Side-chain changes in a minibinder designed against GldH

The starting design is a 63-residue, three-helix minibinder modeled against the gliding motility lipoprotein GldH from Bacteroidales.

Target sequence: MTILRTPTFIAAVSILLSLTGCNEHVIYHSYRHVPEQGWNSRDTFTFDIDTVRTAATYQFALGLRSTDSYPYTVIWLAVEREFSHPDTLHRDTVKCQLMDSVTHRMGKGIYMYQYDVPLSPMTLHRRQTGQVRIIHLMQREVLPGIHDVGVLISR

Starting design: MPFLSDDESDALLEALLDAMEKNGLISPEDRSEVKEAWETMEEENREIALFALISFLIRSVSQ

Co-folded model of the target and the binder:
Amino acid sequence: MTILRTPTFIAAVSILLSLTGCNEHVIYHSYRHVPEQGWNSRDTFTFDIDTVRTAATYQFALGLRSTDSYPYTVIWLAVEREFSHPDTLHRDTVKCQLMDSVTHRMGKGIYMYQYDVPLSPMTLHRRQTGQVRIIHLMQREVLPGIHDVGVLISR
Amino acid sequence: MPFLSDDESDALLEALLDAMEKNGLISPEDRSEVKEAWETMEEENREIALFALISFLIRSVSQ
């Protein structure tokens, strides 16, 4: 076993280590459409995450697009984030404030409103694959007024 | 645009590290440090890193 380091190798390792600097990258950004009939409480939106290419702490956010027919000011969601290699499971109950009284809609048209809801970050490793799964926890079985549900993952 | 898949890049890295370690150019500790950097490295920089390691090996063997 050799512990000797040459100046050339030290320079090469230093260059490699400087290349580990992180730039902000979006690695996943997708939306699923809610059927016009509404979002059934038994329906899970599943987002299959592409294989992780860089080990890092990732920022997670949910995206919601509501219409002006959404009847509540909040939505409660259950969110599961499950990854493998190594196995990790994170479960959250999330409250999303959707309506602001100062932005109350006017007129007869249907307007869509975008909401981004940050989740806790997760450290992911290279080659991990996984899913984000989302259900609503409102007491109404078929929830109207949500047009799209999405997930954003970035670092 | 990358010329190598992630699998191809990983395999080349392992082959380069094997060659360097067997020739006494790096220690097992050095190898571990390179592997850790590889895991956190930006995807677009991996081919640059491989070129640097290839250049190091060629120069070290050619002396």
């Amino acid at each position: 076993m050799t512990i000797l380091r040459t100046p050339t190798f030290i320079a090469a390792v230093s260059i490699l280590l400087s290349l580990t600097g992180c730039n902000e990258h979006v690695i996943y950004h997708s939306y699923r459409h809610v059927p016009e009939q509404g979002w059934n409480s038994r329906d899970t939106f599943t987002f299959d995450i592409d294989t992780v290419r860089t080990a890092a702490t990732y920022q997670f956010a949910l995206g919601l697009r509501s219409t002006d027919s959404y009847p509540y000011t909040v939505i409660w969601l259950a969110v599961e984030r499950e990854f493998s290699h190594p196995d990790t499971l994170h479960r959250d109950t999330v409250k999303c404030q959707l309506m602001d009284s100062v932005t109350h809609r006017m007129g007869k048209g249907i307007y869509m409103y975008q909401y981004d809801v940050p989740l806790s970050p997760m450290t992911l490793h290279r080659r991990q694959t996984g899913q984000v799964r989302i259900i609503h926890l409102m007491q109404r079985e078929v929830l109207p007024g949500i047009h799209d549900v999405g997930v954003l993952i970035s670092r | 645009m990358p010329f190598l898949s992630d699998d191809e890049s990983d395999a080349l890295l392992e082959a380069l590290l094997d060659a360097m370690e067997k020739n006494g150019l790096i220690s097992p500790e050095d190898r571990s440090e390179v592997k850790e950097a590889w895991e956190t490295m930006e995807e677009e920089n991996r081919e640059i890193a491989l070129f640097a390691l290839i250049s190091f090996l060629i120069r070290s063997v050619s002396q």

The binder's second and third helices lie against a hydrophobic target helix that includes Phe9, Leu16 and Leu19. Acidic binder side chains pair with the target's Arg5, Arg53, Arg126, Arg127 and Arg155. All structures here are computed, and every verdict on binding is a prediction drawn from a modeled interface, not a measurement. Each design is compared with the reference, the best design so far.

The first design changes methionine 41 to valine, in the loop between the binder's second and third helices, and is a better predicted binder. Valine keeps methionine's packing against the target's Leu16 and Leu19, though a backbone hydrogen bond to Thr54 goes. Farther off, the binder's Met20 and Leu25 settle against the target's Thr8. The gain may come from this reseating, since the local contacts do not explain it. Val41 is carried forward.

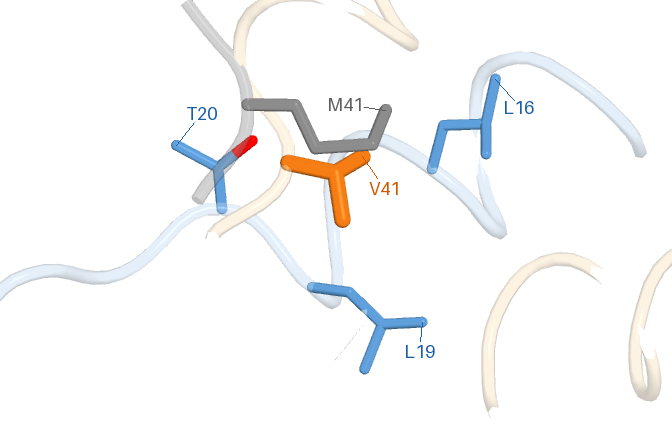
Methionine 41 to valine beside the target's Leu16, Leu19 and Thr20, with the old side chain gray, the new one orange and target residues blue. Here and below, any dashes link polar atoms that lie close in one sampled model; some don't hold up in repeat predictions, and the text doesn't count them.

Changing valine 41 to alanine together with leucine 53 to alanine, in the third helix, is predicted to be deleterious. Ala41 trades the target's Leu16 and Leu19 for Leu17 and a backbone hydrogen bond to Thr54. Ala53 leaves the target's Ala12 and Ile15 and only grazes Phe9, and the binder shifts. Lost hydrophobic bulk is a likely cause, but neither change can be blamed separately.

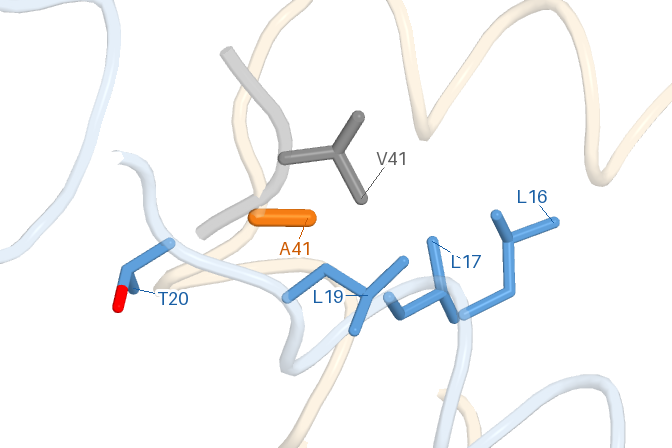
Valine 41 to alanine, with the target's Leu16, Leu17, Leu19 and Thr20.

In the second helix, aspartate 30 to glutamate and glutamate 33 to isoleucine give a better predicted binder. Both old residues formed salt bridges with the target's Arg5 and packed on Phe9. The longer Glu30 lies against Arg5, Thr6 and Phe9 and hydrogen bonds to the side chain and backbone of Thr6. Ile33 offers Phe9 a nonpolar surface, while the binder's Glu29 takes over the pairing with Arg5. The two changes share the credit and both enter the reference.

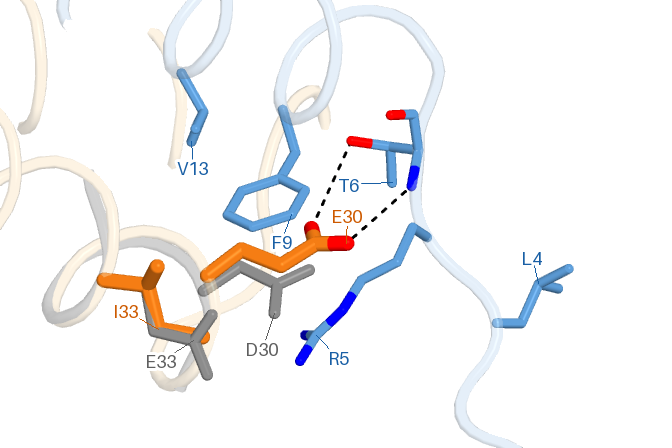
Aspartate 30 to glutamate and glutamate 33 to isoleucine, with the target's Leu4, Arg5, Thr6, Phe9 and Val13.

Leucine 25 to isoleucine, in the loop after the first helix, makes a poorer predicted binder. Isoleucine still touches the target's Thr8 but lacks leucine's backbone hydrogen bond to Thr6, and the binder's Ile26 comes away from Thr8 and Phe9. Branching close to the backbone may disturb how this loop lies. Leu25 stays.

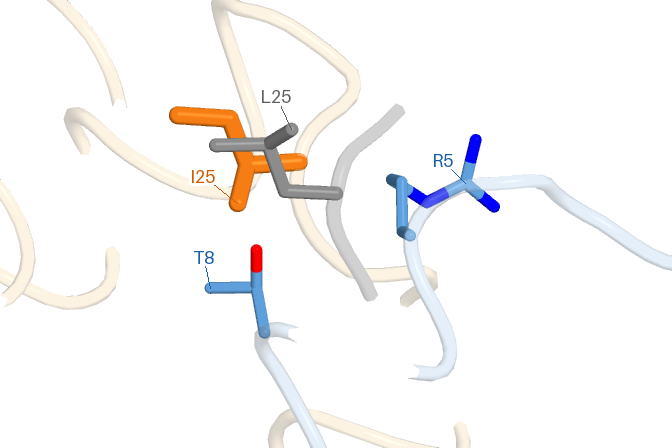
Leucine 25 to isoleucine, with the target's Arg5 and Thr8.

Aspartate 10 to phenylalanine, in the first helix, combined with isoleucine 33 to valine, is predicted to be strongly deleterious. No reliable placement of the binder emerges. In the reference, Asp10 bridges the target's Arg126 and Arg127, and Ile33 rests on Phe9. Removing a charge between arginines seems the harsher change, although this design cannot separate the two.

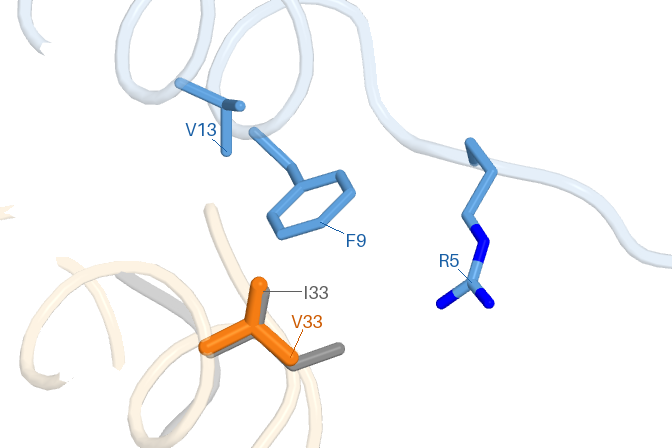
Isoleucine 33 to valine, with the target's Arg5, Phe9 and Val13.

With glutamate 39 changed to isoleucine at the end of the second helix, the design is a far poorer predicted binder. The model cannot settle on a bound arrangement. Glu39 lies along the target's Arg126 and forms a salt bridge with it, while its backbone hydrogen bonds to that of Ala55. Isoleucine cannot supply the charge, which probably helps hold this end of the helix on the target.

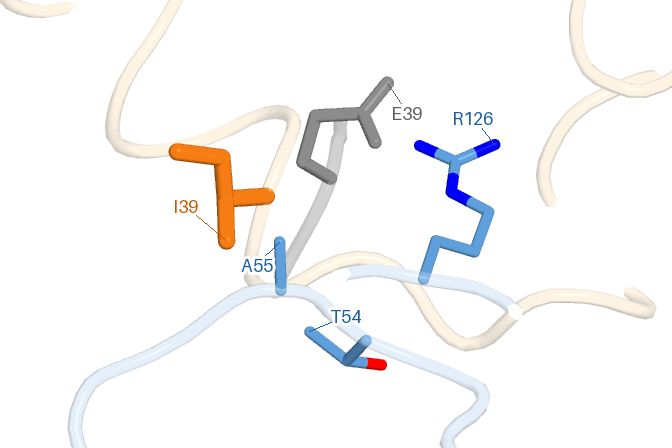
Glutamate 39 to isoleucine, with the target's Thr54, Ala55 and Arg126.

Shortening glutamate 30 to alanine is predicted to be deleterious. Alanine keeps the contact with the target's Phe9 but gives up the packing on Arg5 and Thr6 and the hydrogen bonds to Thr6. The binder's Leu25 and Ile26 lose nearby contacts too, suggesting that glutamate steadies this whole edge of the interface. The reference keeps Glu30.

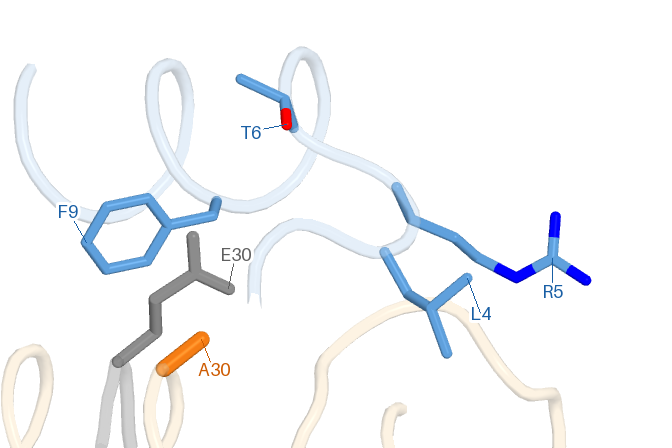
Glutamate 30 to alanine, with the target's Leu4, Arg5, Thr6 and Phe9.

Glutamate 42 to aspartate, in the loop before the third helix, is predicted to be beneficial. Aspartate preserves the salt bridge with the target's Arg155, the backbone hydrogen bond with Leu19, the packing on Thr20 and the hydrogen bond to the Gly21 backbone. It adds a hydrogen bond to the Cys22 backbone and packs on His25 in place of Gly21. Next door, the binder's Glu43 gains a hydrogen bond to Thr54 and a salt bridge with Arg155. The shorter acid appears to fit this target loop more closely, and Asp42 joins the reference.

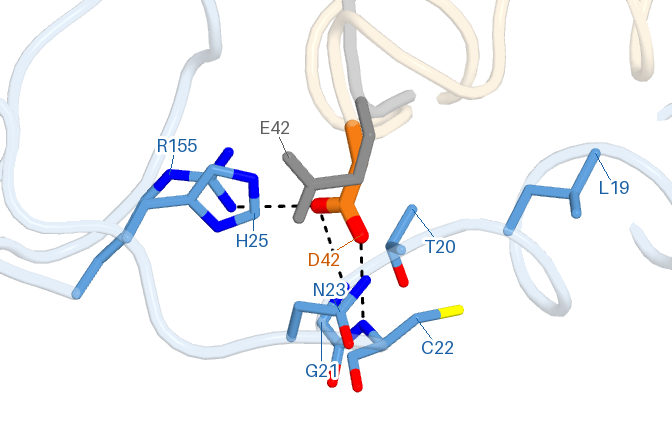
Glutamate 42 to aspartate, with the target's Leu19 through Asn23, His25 and Arg155.

Returning valine 41 to methionine while changing glutamate 43 to aspartate, at the start of the third helix, yields a much poorer predicted binder. The complex has no dependable modeled position. In the reference, Val41 touches the target's Leu16, and Glu43 packs on Arg53, hydrogen bonds to Thr54 and pairs with Arg155. Aspartate may be too short to span these partners, but the methionine could also contribute.

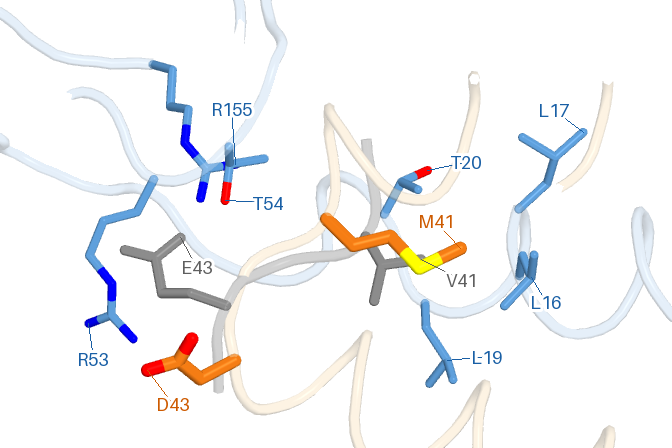
Valine 41 to methionine and glutamate 43 to aspartate, laid onto the earlier design's pose, with the target's Leu16, Leu17, Leu19, Thr20, Arg53, Thr54 and Arg155.

On its own, glutamate 43 to methionine is predicted to be strongly deleterious. Methionine has similar reach and still packs on the target's Arg53, but the hydrogen bonds to Thr54 and the salt bridge with Arg155 disappear. Length without a carboxylate seems insufficient here, so Glu43 remains.

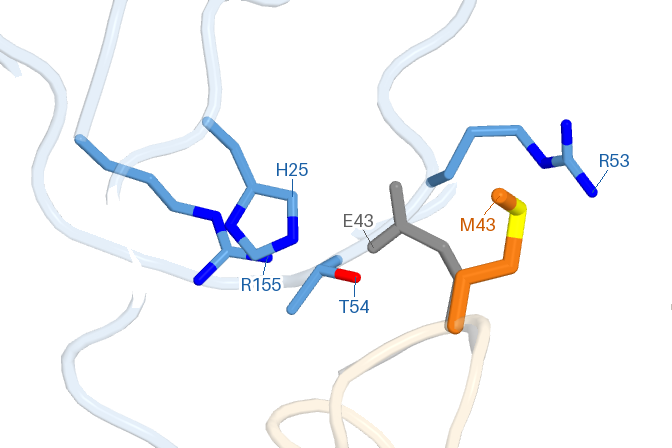
Glutamate 43 to methionine, with the target's His25, Arg53, Thr54 and Arg155.

Aspartate 42 to proline gives a poorer predicted binder. Of aspartate's contacts, only the packing on the target's Thr20 survives. Proline has neither a carboxylate nor a backbone NH, consistent with the loss of bonds to Leu19, Gly21, Cys22 and Arg155. The binder's Glu44 picks up Arg155, but its Glu39 loses the backbone bond to Ala55. Asp42 is retained.

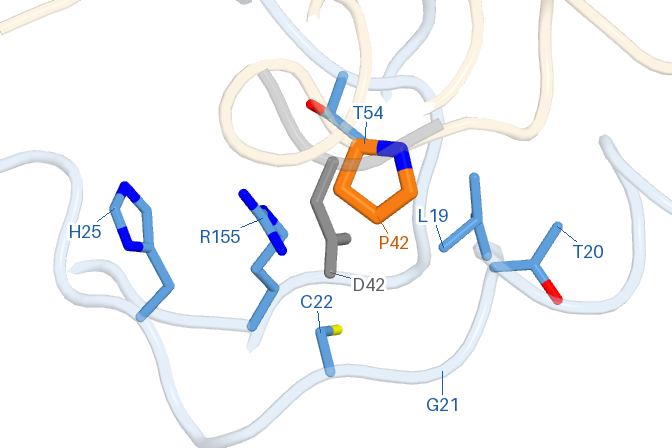
Aspartate 42 to proline, with the target's Leu19 through Cys22, His25, Thr54 and Arg155.

When aspartate 10 changes to asparagine, the result is a far poorer predicted binder. No trustworthy bound pose is found. Asparagine is nearly the same shape but neutral, so it cannot form the salt bridges with the target's Arg126 and Arg127. This points to the charge itself, and fits the earlier result with phenylalanine here.

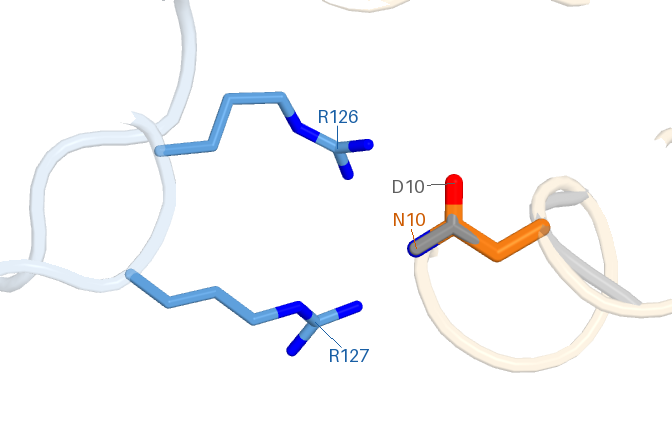
Aspartate 10 to asparagine, laid onto the earlier design's pose, with the target's Arg126 and Arg127.

Glutamate 44 to aspartate, early in the third helix, is predicted to be roughly neutral. Glutamate hydrogen bonds to the target's Asn23 and His25, whereas aspartate only brushes His25. The binder's Asp42 also loses some contacts, while its Leu25 and Glu29 regain bonds to the target's Thr6 and Arg5. These shifts may offset each other. The reference keeps Glu44.

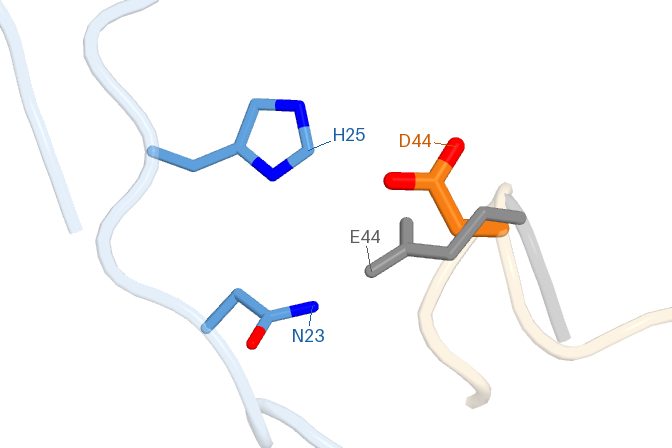
Glutamate 44 to aspartate, with the target's Asn23 and His25.

Enlarging alanine 37 to leucine, in the second helix, produces a better predicted binder. Alanine reaches only the target's Leu16, while leucine covers Val13, Leu16 and Leu17, apparently filling spare room along the hydrophobic helix. The binder's Met20 and Ile26 also return to the target's Thr8, and its Leu25 to Thr6. Leu37 is carried forward.

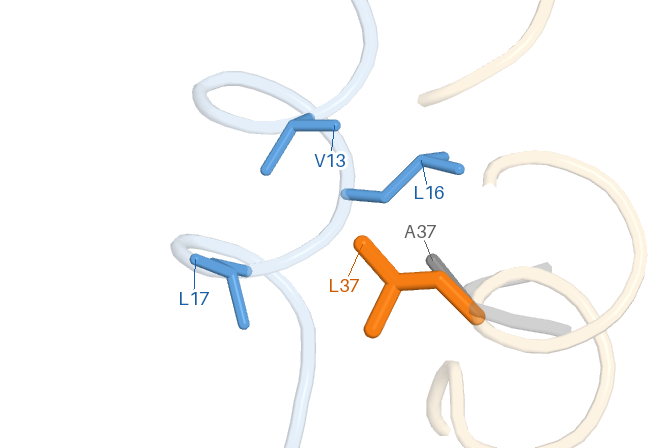
Alanine 37 to leucine, with the target's Val13, Leu16 and Leu17.

Aspartate 42 to histidine is predicted to be strongly deleterious. Histidine packs on the target's Thr20, Gly21 and Arg155 and hydrogen bonds to the latter two, but loses the salt bridge and the bonds to the Leu19 and Cys22 backbones. The binder's Glu44 leaves Asn23 and His25 for Arg155. As with proline, the missing acid probably matters, though the contacts do not show why histidine costs more.

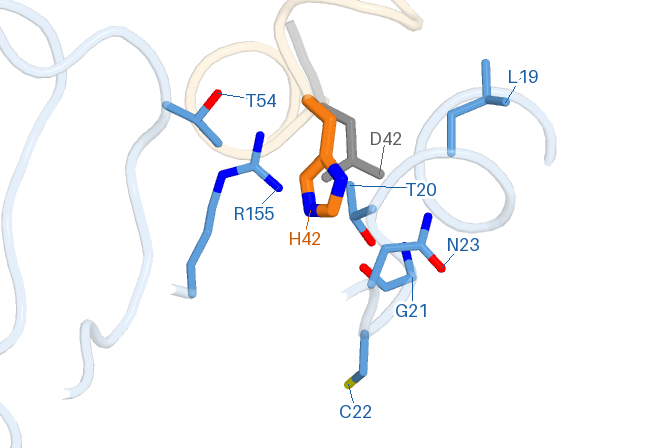
Aspartate 42 to histidine, with the target's Leu19 through Asn23, Thr54 and Arg155.

Changing glutamate 30 to valine makes a much poorer predicted binder. Like alanine, valine touches only the target's Phe9 and cannot hydrogen bond to Thr6 through its side chain. The binder's Met20 and Leu25 also lift off Thr8. Both substitutions suggest that a short nonpolar residue cannot replace glutamate's reach and polar tip.

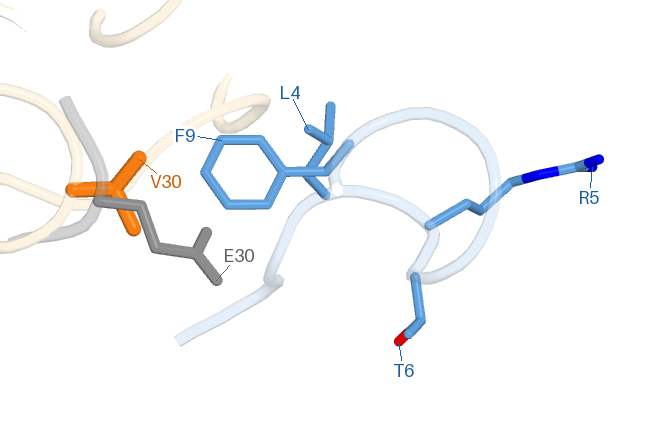
Glutamate 30 to valine, with the target's Leu4, Arg5, Thr6 and Phe9.

The best design overall is the one that introduced Leu37, and it differs from the start at Glu30, Ile33, Leu37, Val41 and Asp42. It is a far better predicted binder than the starting design, with a confidently modeled interface.

Final design: MPFLSDDESDALLEALLDAMEKNGLISPEERSIVKELWETVDEENREIALFALISFLIRSVSQ

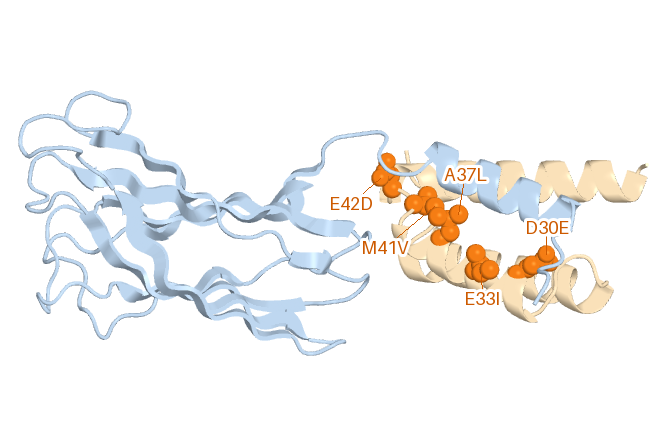
The final complex, with the target pale blue, the binder pale orange and the side chains that differ from the start as orange spheres.

The predictions favor a binder that covers the target's hydrophobic helix and holds the surrounding polar sites with acids. For the helix, they favor binder Leu37 against Val13, Leu16 and Leu17, and Val41 against Leu16 and Leu19. Binder Ile33 on Phe9 and Leu53 on Ala12 and Ile15 fit this pattern, though neither was changed alone. At the helix's near end, leucine is preferred to isoleucine at binder position 25.

Among the binder's acids, the predictions favor Asp10 facing Arg126 and Arg127, Glu30 reaching Thr6, Glu39 beside Arg126, Asp42 between the Gly21 loop and Arg155, and Glu43 spanning Thr54 and Arg155. Length seems to matter as well as charge, with the shorter acid preferred at 42, while position 44 tolerates either. The changes to avoid are shrinking binder positions 41 and 53 together and, above all, removing the carboxylate at 10, 30, 39, 42 or 43.